Reading a run of swaps on a minibinder against a Streptomyces ESAT-6 protein

The difficulty with this site is that it is greasy and charged at once. The target, the ESAT-6 protein of a type VII secretion system (Wss) from Streptomyces, offers a long helical surface where leucines, isoleucines and valines alternate with lysines, arginines and a few acids. A binder has to cover the nonpolar stretches without stranding charges or setting like against like. Structures and rankings here all come from computed models; nobody has measured any binding.

Target sequence: MAGKQKLEDAAVVKLQNDMYTKYDGIRSRVHSLQQVIDGLEGQWQGIGRAAFDKKQYEINESLQNIGKILGDVIEAMTKTRHIKDSKEDDVRASVNRIDVHDGAPTVSPFSSY
Starting binder, 70 residues: SRRERIRRLYRRVLRYATDKEKDDIAELYRLFAEIYAAAGENGEELFRDTRVFFRNLEERLKARRARERQ

Here is the predicted structure of the unmutated complex.
Amino acid sequence: MAGKQKLEDAAVVKLQNDMYTKYDGIRSRVHSLQQVIDGLEGQWQGIGRAAFDKKQYEINESLQNIGKILGDVIEAMTKTRHIKDSKEDDVRASVNRIDVHDGAPTVSPFSSY
Amino acid sequence: SRRERIRRLYRRVLRYATDKEKDDIAELYRLFAEIYAAAGENGEELFRDTRVFFRNLEERLKARRARERQ
């Protein structure tokens, strides 16, 4: 095994860990933000669903798409390597936790079973 | 450049962000740069989705600030 390959693998592991941590942290913060805003708007005005859904949907969808690209990048980095504990599955799971309709007044974050 | 355009949007979002949110938004900007360096063919899609994300996030945070001032 060439030392060049081993060094590249360590750099790839570090990069994917950093990218996953950033992505999932942002997903969590965006989710929390939308829950706060949804509570305020739902209580205040009974929500015009179409206008409300459009902006929240676009935030959720674009974050989901960024995560899908991140997963693809990590997959490409690790495809021909023996990367232990790849973050690709973690990124894909984080993407799947995004509900593009998150922020609708009737959707509860506590409905996860 | 596409990176500079995202940087300008990121700075606009920071205008309306709390101190805790600023750290997360800065991490997203750095994540964009890292993915962009590795994206190859997907760079244009990444730019478009990142632009949509930052633009809409700015609008949401701005609306939050307006409601909090009432």

In the starting model, two binder helices lay on the target. On helix 2, L28, L31 and I35 covered the target's I26, M19, Y23 and L70, while D24 and E34 formed salt bridges with its R29 and K22. On helix 3, L46, V52, F53 and L61 met its I66, I69, S62, V30, I59, L63 and L33. Farther along, E59, R60 and R67 paired with its K55, D38 and E41. Each mutant below was built on the template, meaning the best design so far.

The first mutant combined L31I and R67F. L31, on helix 2, touched the target's M19, K22 and Y23; R67, near the end of helix 3, held a salt bridge with its E41. The mutant was inferior by the score, and the template stayed. No reliable placement was predicted for either new side chain, so the contacts can't say which swap hurt.

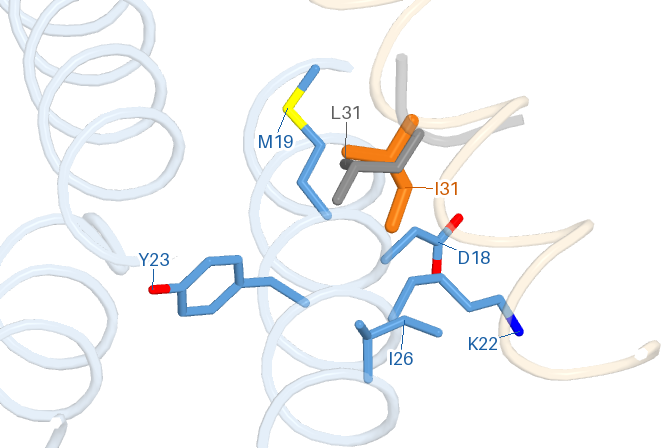
L31I near the target's M19, K22 and Y23, with the old side chain gray, the new one orange and the target's residues blue. Throughout, dashed lines are the polar contacts of just the one model drawn; some don't hold up in repeat predictions, and the text doesn't count them.

Next came L28Y with N42E. L28 lay against the target's I26, whereas N42, on helix 3, had no lasting contact. This mutant was far inferior by the score, so the template was kept. The model was unsure of its binding pose; tyrosine's extra bulk at 28 may have been a problem, but the swaps were not separated.

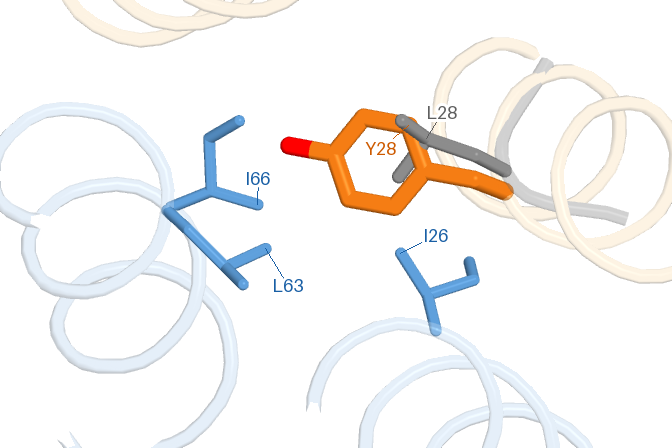
L28Y, laid onto the earlier design's pose, with the target's I26, L63 and I66.

R60M was tried alone. R60, on helix 3, lay over the target's I37, Q56 and I59 and formed a salt bridge with its D38. By the score the swap was far inferior, and the template did not change. The pose was again uncertain. Methionine has no charge and no good hydrogen-bonding group, which probably suits this partly polar patch badly.

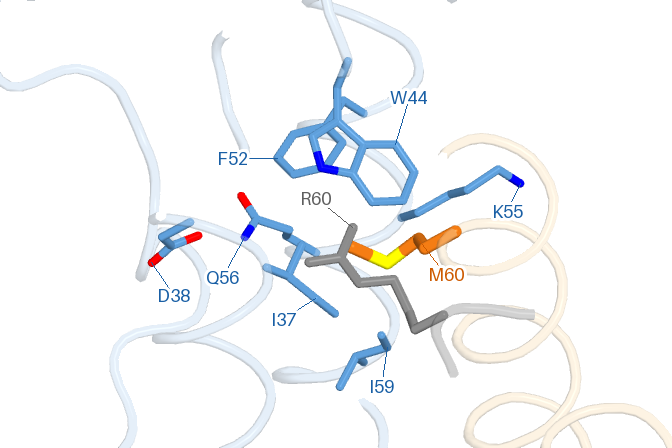
R60M near the target's I37, D38, Q56 and I59.

Another mutant carried E21R, E34L and F53W. E21 only grazed the target's L33, E34 formed a salt bridge with its K22, and F53 was set among its V30, I59 and L63. The result was far inferior by the score, leaving the template in place. Without a dependable pose, none of the three can be singled out.

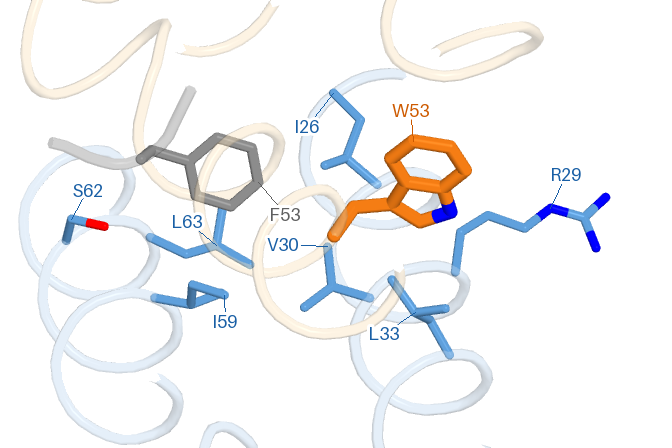
F53W, laid onto the earlier design's pose, with the target's V30, I59 and L63.

L46F, E59Q and R64N followed, all on helix 3. L46 covered the target's I66 and I69, E59 formed a salt bridge with its K55, and R64 rested on its L33. Far inferior by the score, this mutant was dropped too. The prediction settled on no clear interface, and the three effects remain tangled.

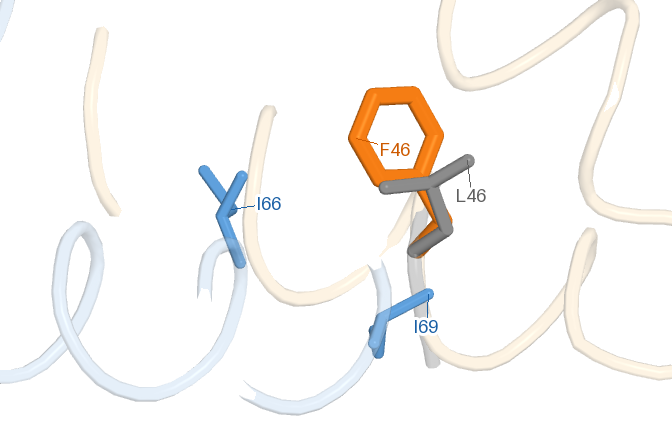
L46F beside the target's I66 and I69.

E21K put a single swap at a position that had made only slight contact with the target's L33. It was nevertheless far inferior by the score, and the template stood. The lost contact is too small to explain that, and the new pose was not trustworthy. One possible reason is that a positive charge is unwelcome on a face where the target already shows K22 and R29.

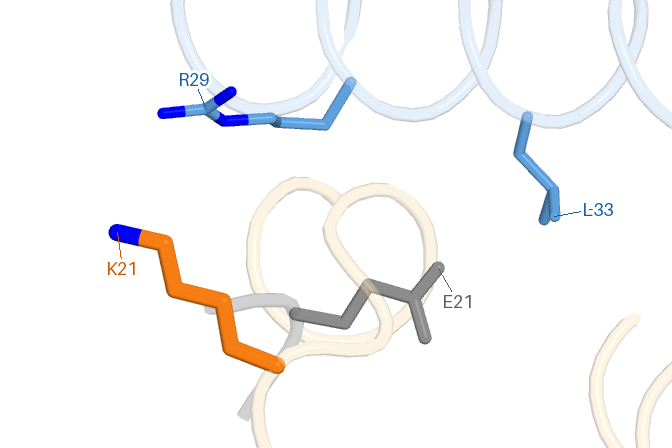
E21K, laid onto the earlier design's pose, with the target's R29 and L33.

Then E27R, L28I and E45Q were made together. E27 lay on the target's K22, L28 on its I26, and E45 on its I69. The mutant was inferior by the score and was not carried forward. Here the pose was readable: R27 reached the target's I26 but sat close to its R29, I28 touched I26 and V30, and Q45 kept I69. L31 lost its contact with K22. Like charges at 27 and R29 are a plausible cost, though not an isolated one.

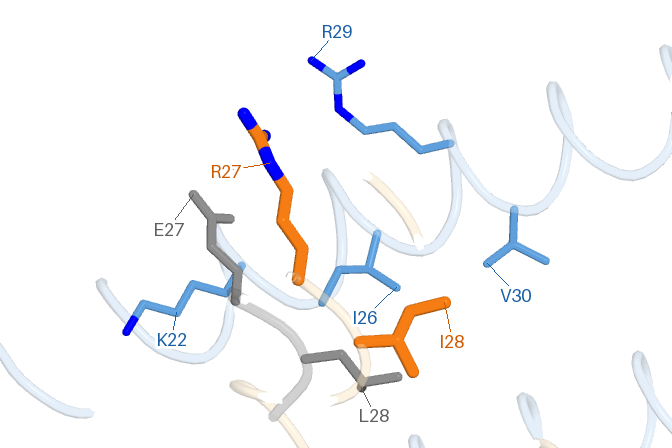
E27R and L28I near the target's K22, I26, R29 and V30.

A38Y changed a small helix 2 residue that had just brushed the target's V73. This mutant was far superior by the score and became the new template. Y38 now lay on the target's L15, while R67 lost its salt bridge with E41. The likely gain is that a broad aromatic ring covers nonpolar surface an alanine cannot reach.

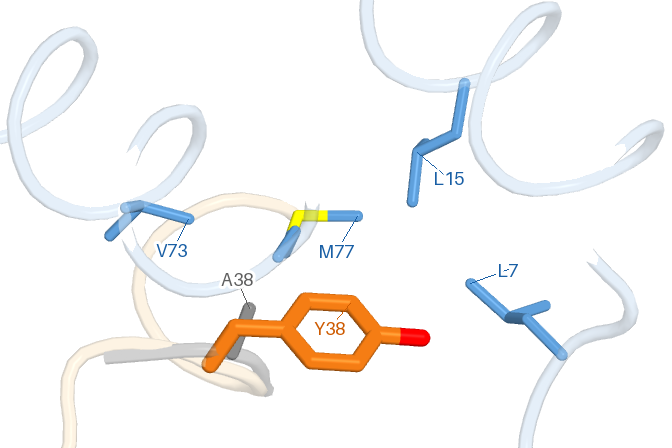
A38Y with the target's L7, L15, V73 and M77.

On that template, L46F, R60Y and R67M were combined. L46 still covered the target's I66 and I69; R60 touched I37, F52 and I59, with a salt bridge to D38 and a hydrogen bond to Q56; R67 now lay on W44. The mutant was far inferior by the score, so Y38 went forward without these swaps. No firm pose emerged, and the contacts do not say which change was responsible.

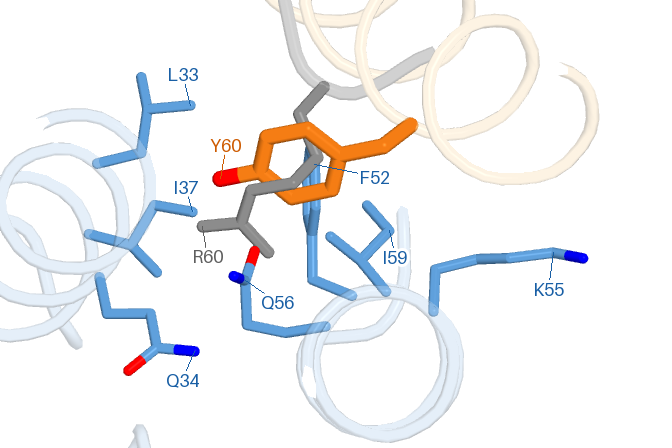
R60Y near the target's I37, F52, Q56 and I59.

R67I was then made alone, replacing the arginine that lay on the target's W44. It came out level with the template by the score, and was not carried forward. I67 touched the target's L40, W44 and F52, Y38 gained M77, and E59 gained packing on K55. Isoleucine probably fits this nonpolar corner about as well as arginine did, since the salt bridge to E41 was already gone.

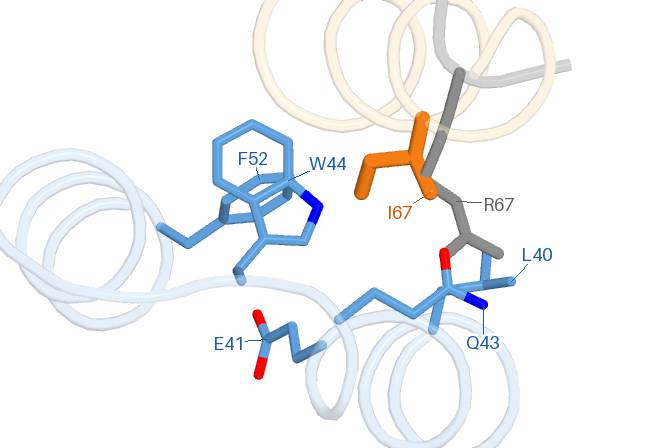
R67I with the target's L40, Q43, W44 and F52.

D24M and E34M changed two helix 2 acids. D24 lay on the target's R29 and formed a salt bridge with it; E34 did the same with K22 and also touched M19. The pair was superior by the score and became the template. M24 covered the target's I26, R29 and V30, and M34 covered D18, M19 and K22. E27 gained a salt bridge with K22, and K20's backbone a hydrogen bond to R29. Long nonpolar side chains probably covered more of this mixed surface, but the two swaps can't be credited separately.

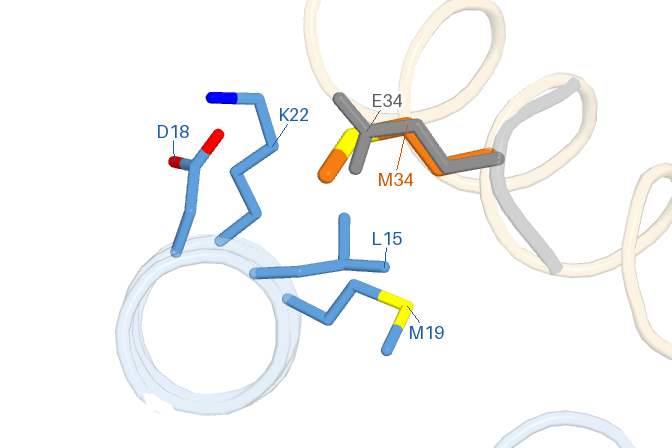
E34M with the target's L15, D18, M19 and K22.

K20E, M34W and Y38F came next. K20's backbone was hydrogen-bonded to the target's R29, M34 lay over D18, M19 and K22, and Y38 lay on L15. By the score this was far inferior, and the template held. E20 had no lasting contact, W34 gained L15 but lost K22, and F38 touched both L15 and V73. M24, E27 and L61 each lost a contact, so the harm may be spread out; no one swap can be blamed.

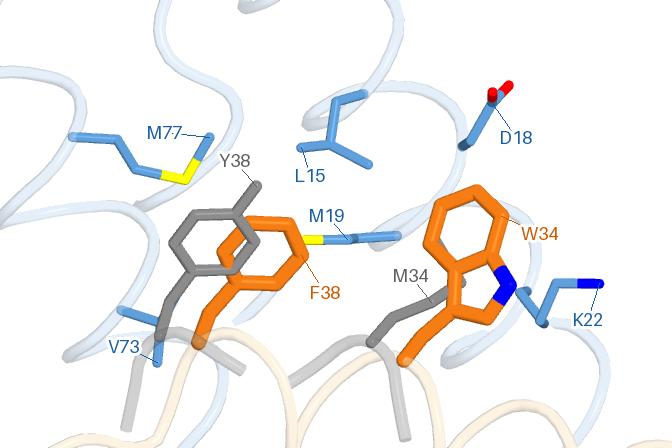
M34W and Y38F near the target's L15, D18, M19, K22 and V73.

R30E, also on helix 2, replaced an arginine that had only skimmed the target's K22. The mutant was on a par with the template by the score, which therefore stayed. E30 formed a salt bridge with K22, as opposite charges should, but K20, E27 and L61 each lost a contact, which may have cancelled the gain.

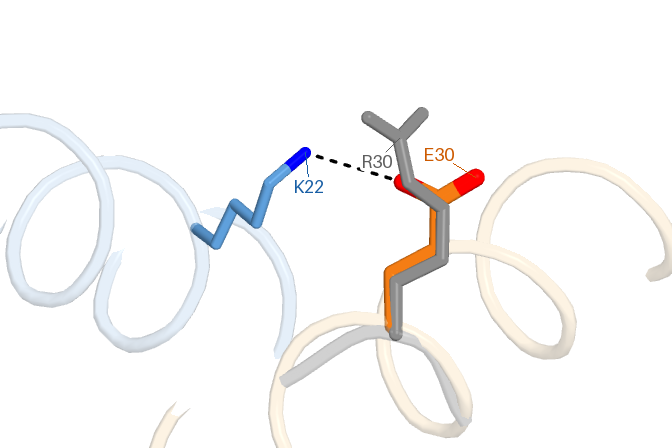
R30E beside the target's K22.

D23E kept the charge and lengthened the side chain. D23 had formed a salt bridge with the target's R29. The swap was far inferior by the score and went no further. E23 had no lasting contact, and K20's hydrogen bond to R29 and E27's packing on K22 were lost, although R60 gained a hydrogen bond to Q56. Side-chain length seems to matter here as well as charge.

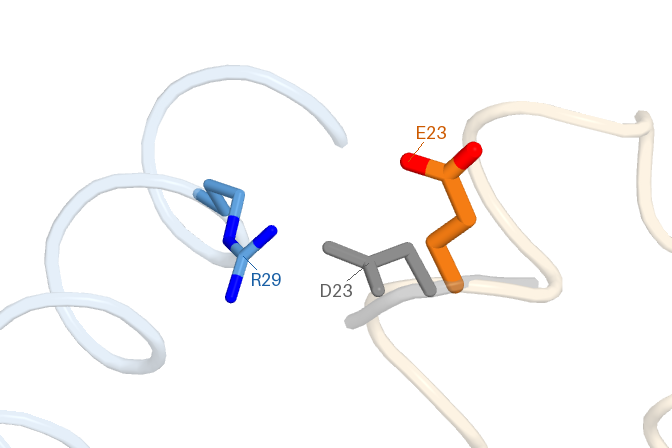
D23E beside the target's R29.

M24Q, L28I and R60L were tried together. M24 covered the target's I26, R29 and V30; L28 touched I26; R60 was hydrogen-bonded to Q34 and lay over I37, F52, K55, Q56 and I59. The mutant was far inferior by the score, and the template remained. Q24 kept R29 and hydrogen-bonded to the backbone of the target's G25, I28 kept I26, and L60 kept only F52, K55 and I59. Lost nonpolar cover at 24 and lost polarity at 60 could both have contributed.

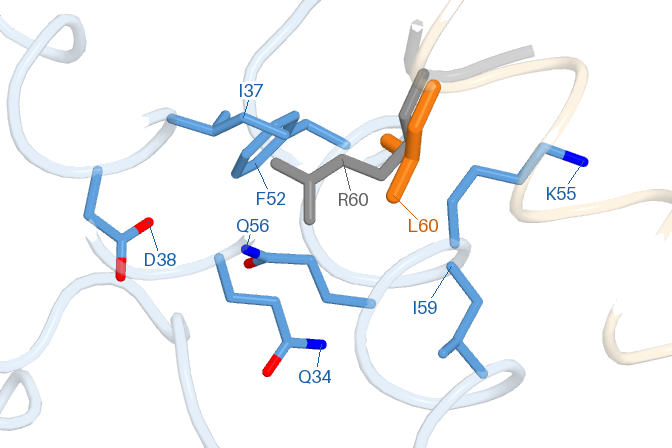
R60L with the target's Q34, I37, F52, K55, Q56 and I59.

L28I returned with D49K and E59W. L28 touched the target's I26, D49 lay on S62 and N65 with a hydrogen bond to N65, and E59 had a salt bridge with K55. This mutant matched the template by the score, and the template was retained. I28 kept I26, K49 kept packing on N65 without the hydrogen bond, and W59 lay on F52 and K55. M24 lost I26. The tryptophan's added surface may have offset the lost polar contacts.

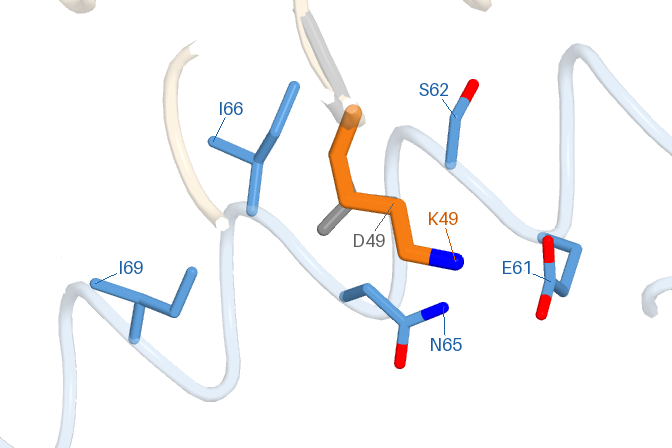
D49K near the target's S62, N65, I66 and I69.

D49S, R60T and R67I formed another helix 3 set. D49 had its hydrogen bond to the target's N65, R60 its broad contacts and hydrogen bond to Q34, and R67 a salt bridge with E41 plus contact with W44. The mutant was superior by the score and became the template. S49 kept the hydrogen bond to N65, T60 touched F52 and hydrogen-bonded to Q56, and I67 lay on Q43 and W44. Y38 gained V73, and V52 gained E58. Small polar groups at 49 and 60 with a nonpolar one at 67 probably suit these spots, but the credit is shared.

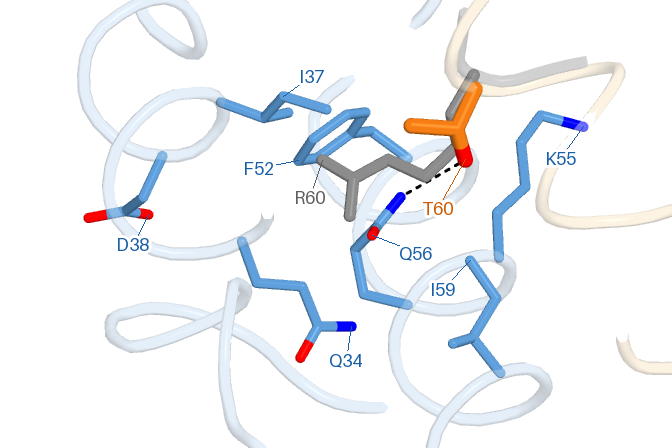
R60T with the target's Q34, I37, F52, K55, Q56 and I59.

That mutant was the best of the run, far superior to the starting design by the score. It carries D24M, E34M, A38Y, D49S, R60T and R67I.

Best design: SRRERIRRLYRRVLRYATDKEKDMIAELYRLFAMIYAYAGENGEELFRSTRVFFRNLEETLKARRAIERQ

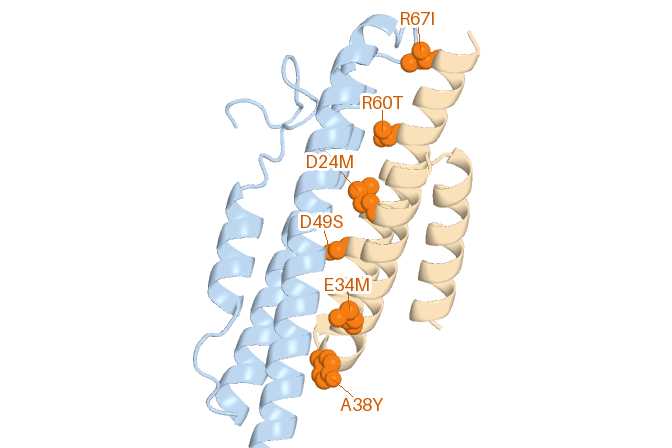
The whole final complex, target pale blue and binder pale orange, with the side chains that differ from the start as orange spheres.

What the predictions favor is a nonpolar core with selected polar contacts around it. L28, L31 and I35 on helix 2, and L46, V52, F53 and L61 on helix 3, carry the greasy contacts. Isoleucine at 28 was tolerated in one combination; phenylalanine at 46 appeared only in mutants that fared far worse, always with other swaps. Position 38 wants a large aromatic: tyrosine there gave the clearest gain, while phenylalanine was never tested alone. Methionine at 24 and 34 looks favorable as a pair, beside the target's I26, R29, M19 and K22.

Facing the target's K22 and R29, it looks wise to keep D23 exactly as it is, keep E27 acidic, and avoid a positive charge at 21. Position 30 accepted either charge. At 60, a side chain that can still hydrogen-bond to Q56 looks safer than a purely nonpolar one: methionine alone did badly, and threonine did well in company. At 49, a small polar residue can hold N65, and at 67 isoleucine suits the surface around W44. E59 pairs well with K55, though tryptophan there was tolerated in one combination. Where swaps travelled together, treat the lesson as a lead to test singly.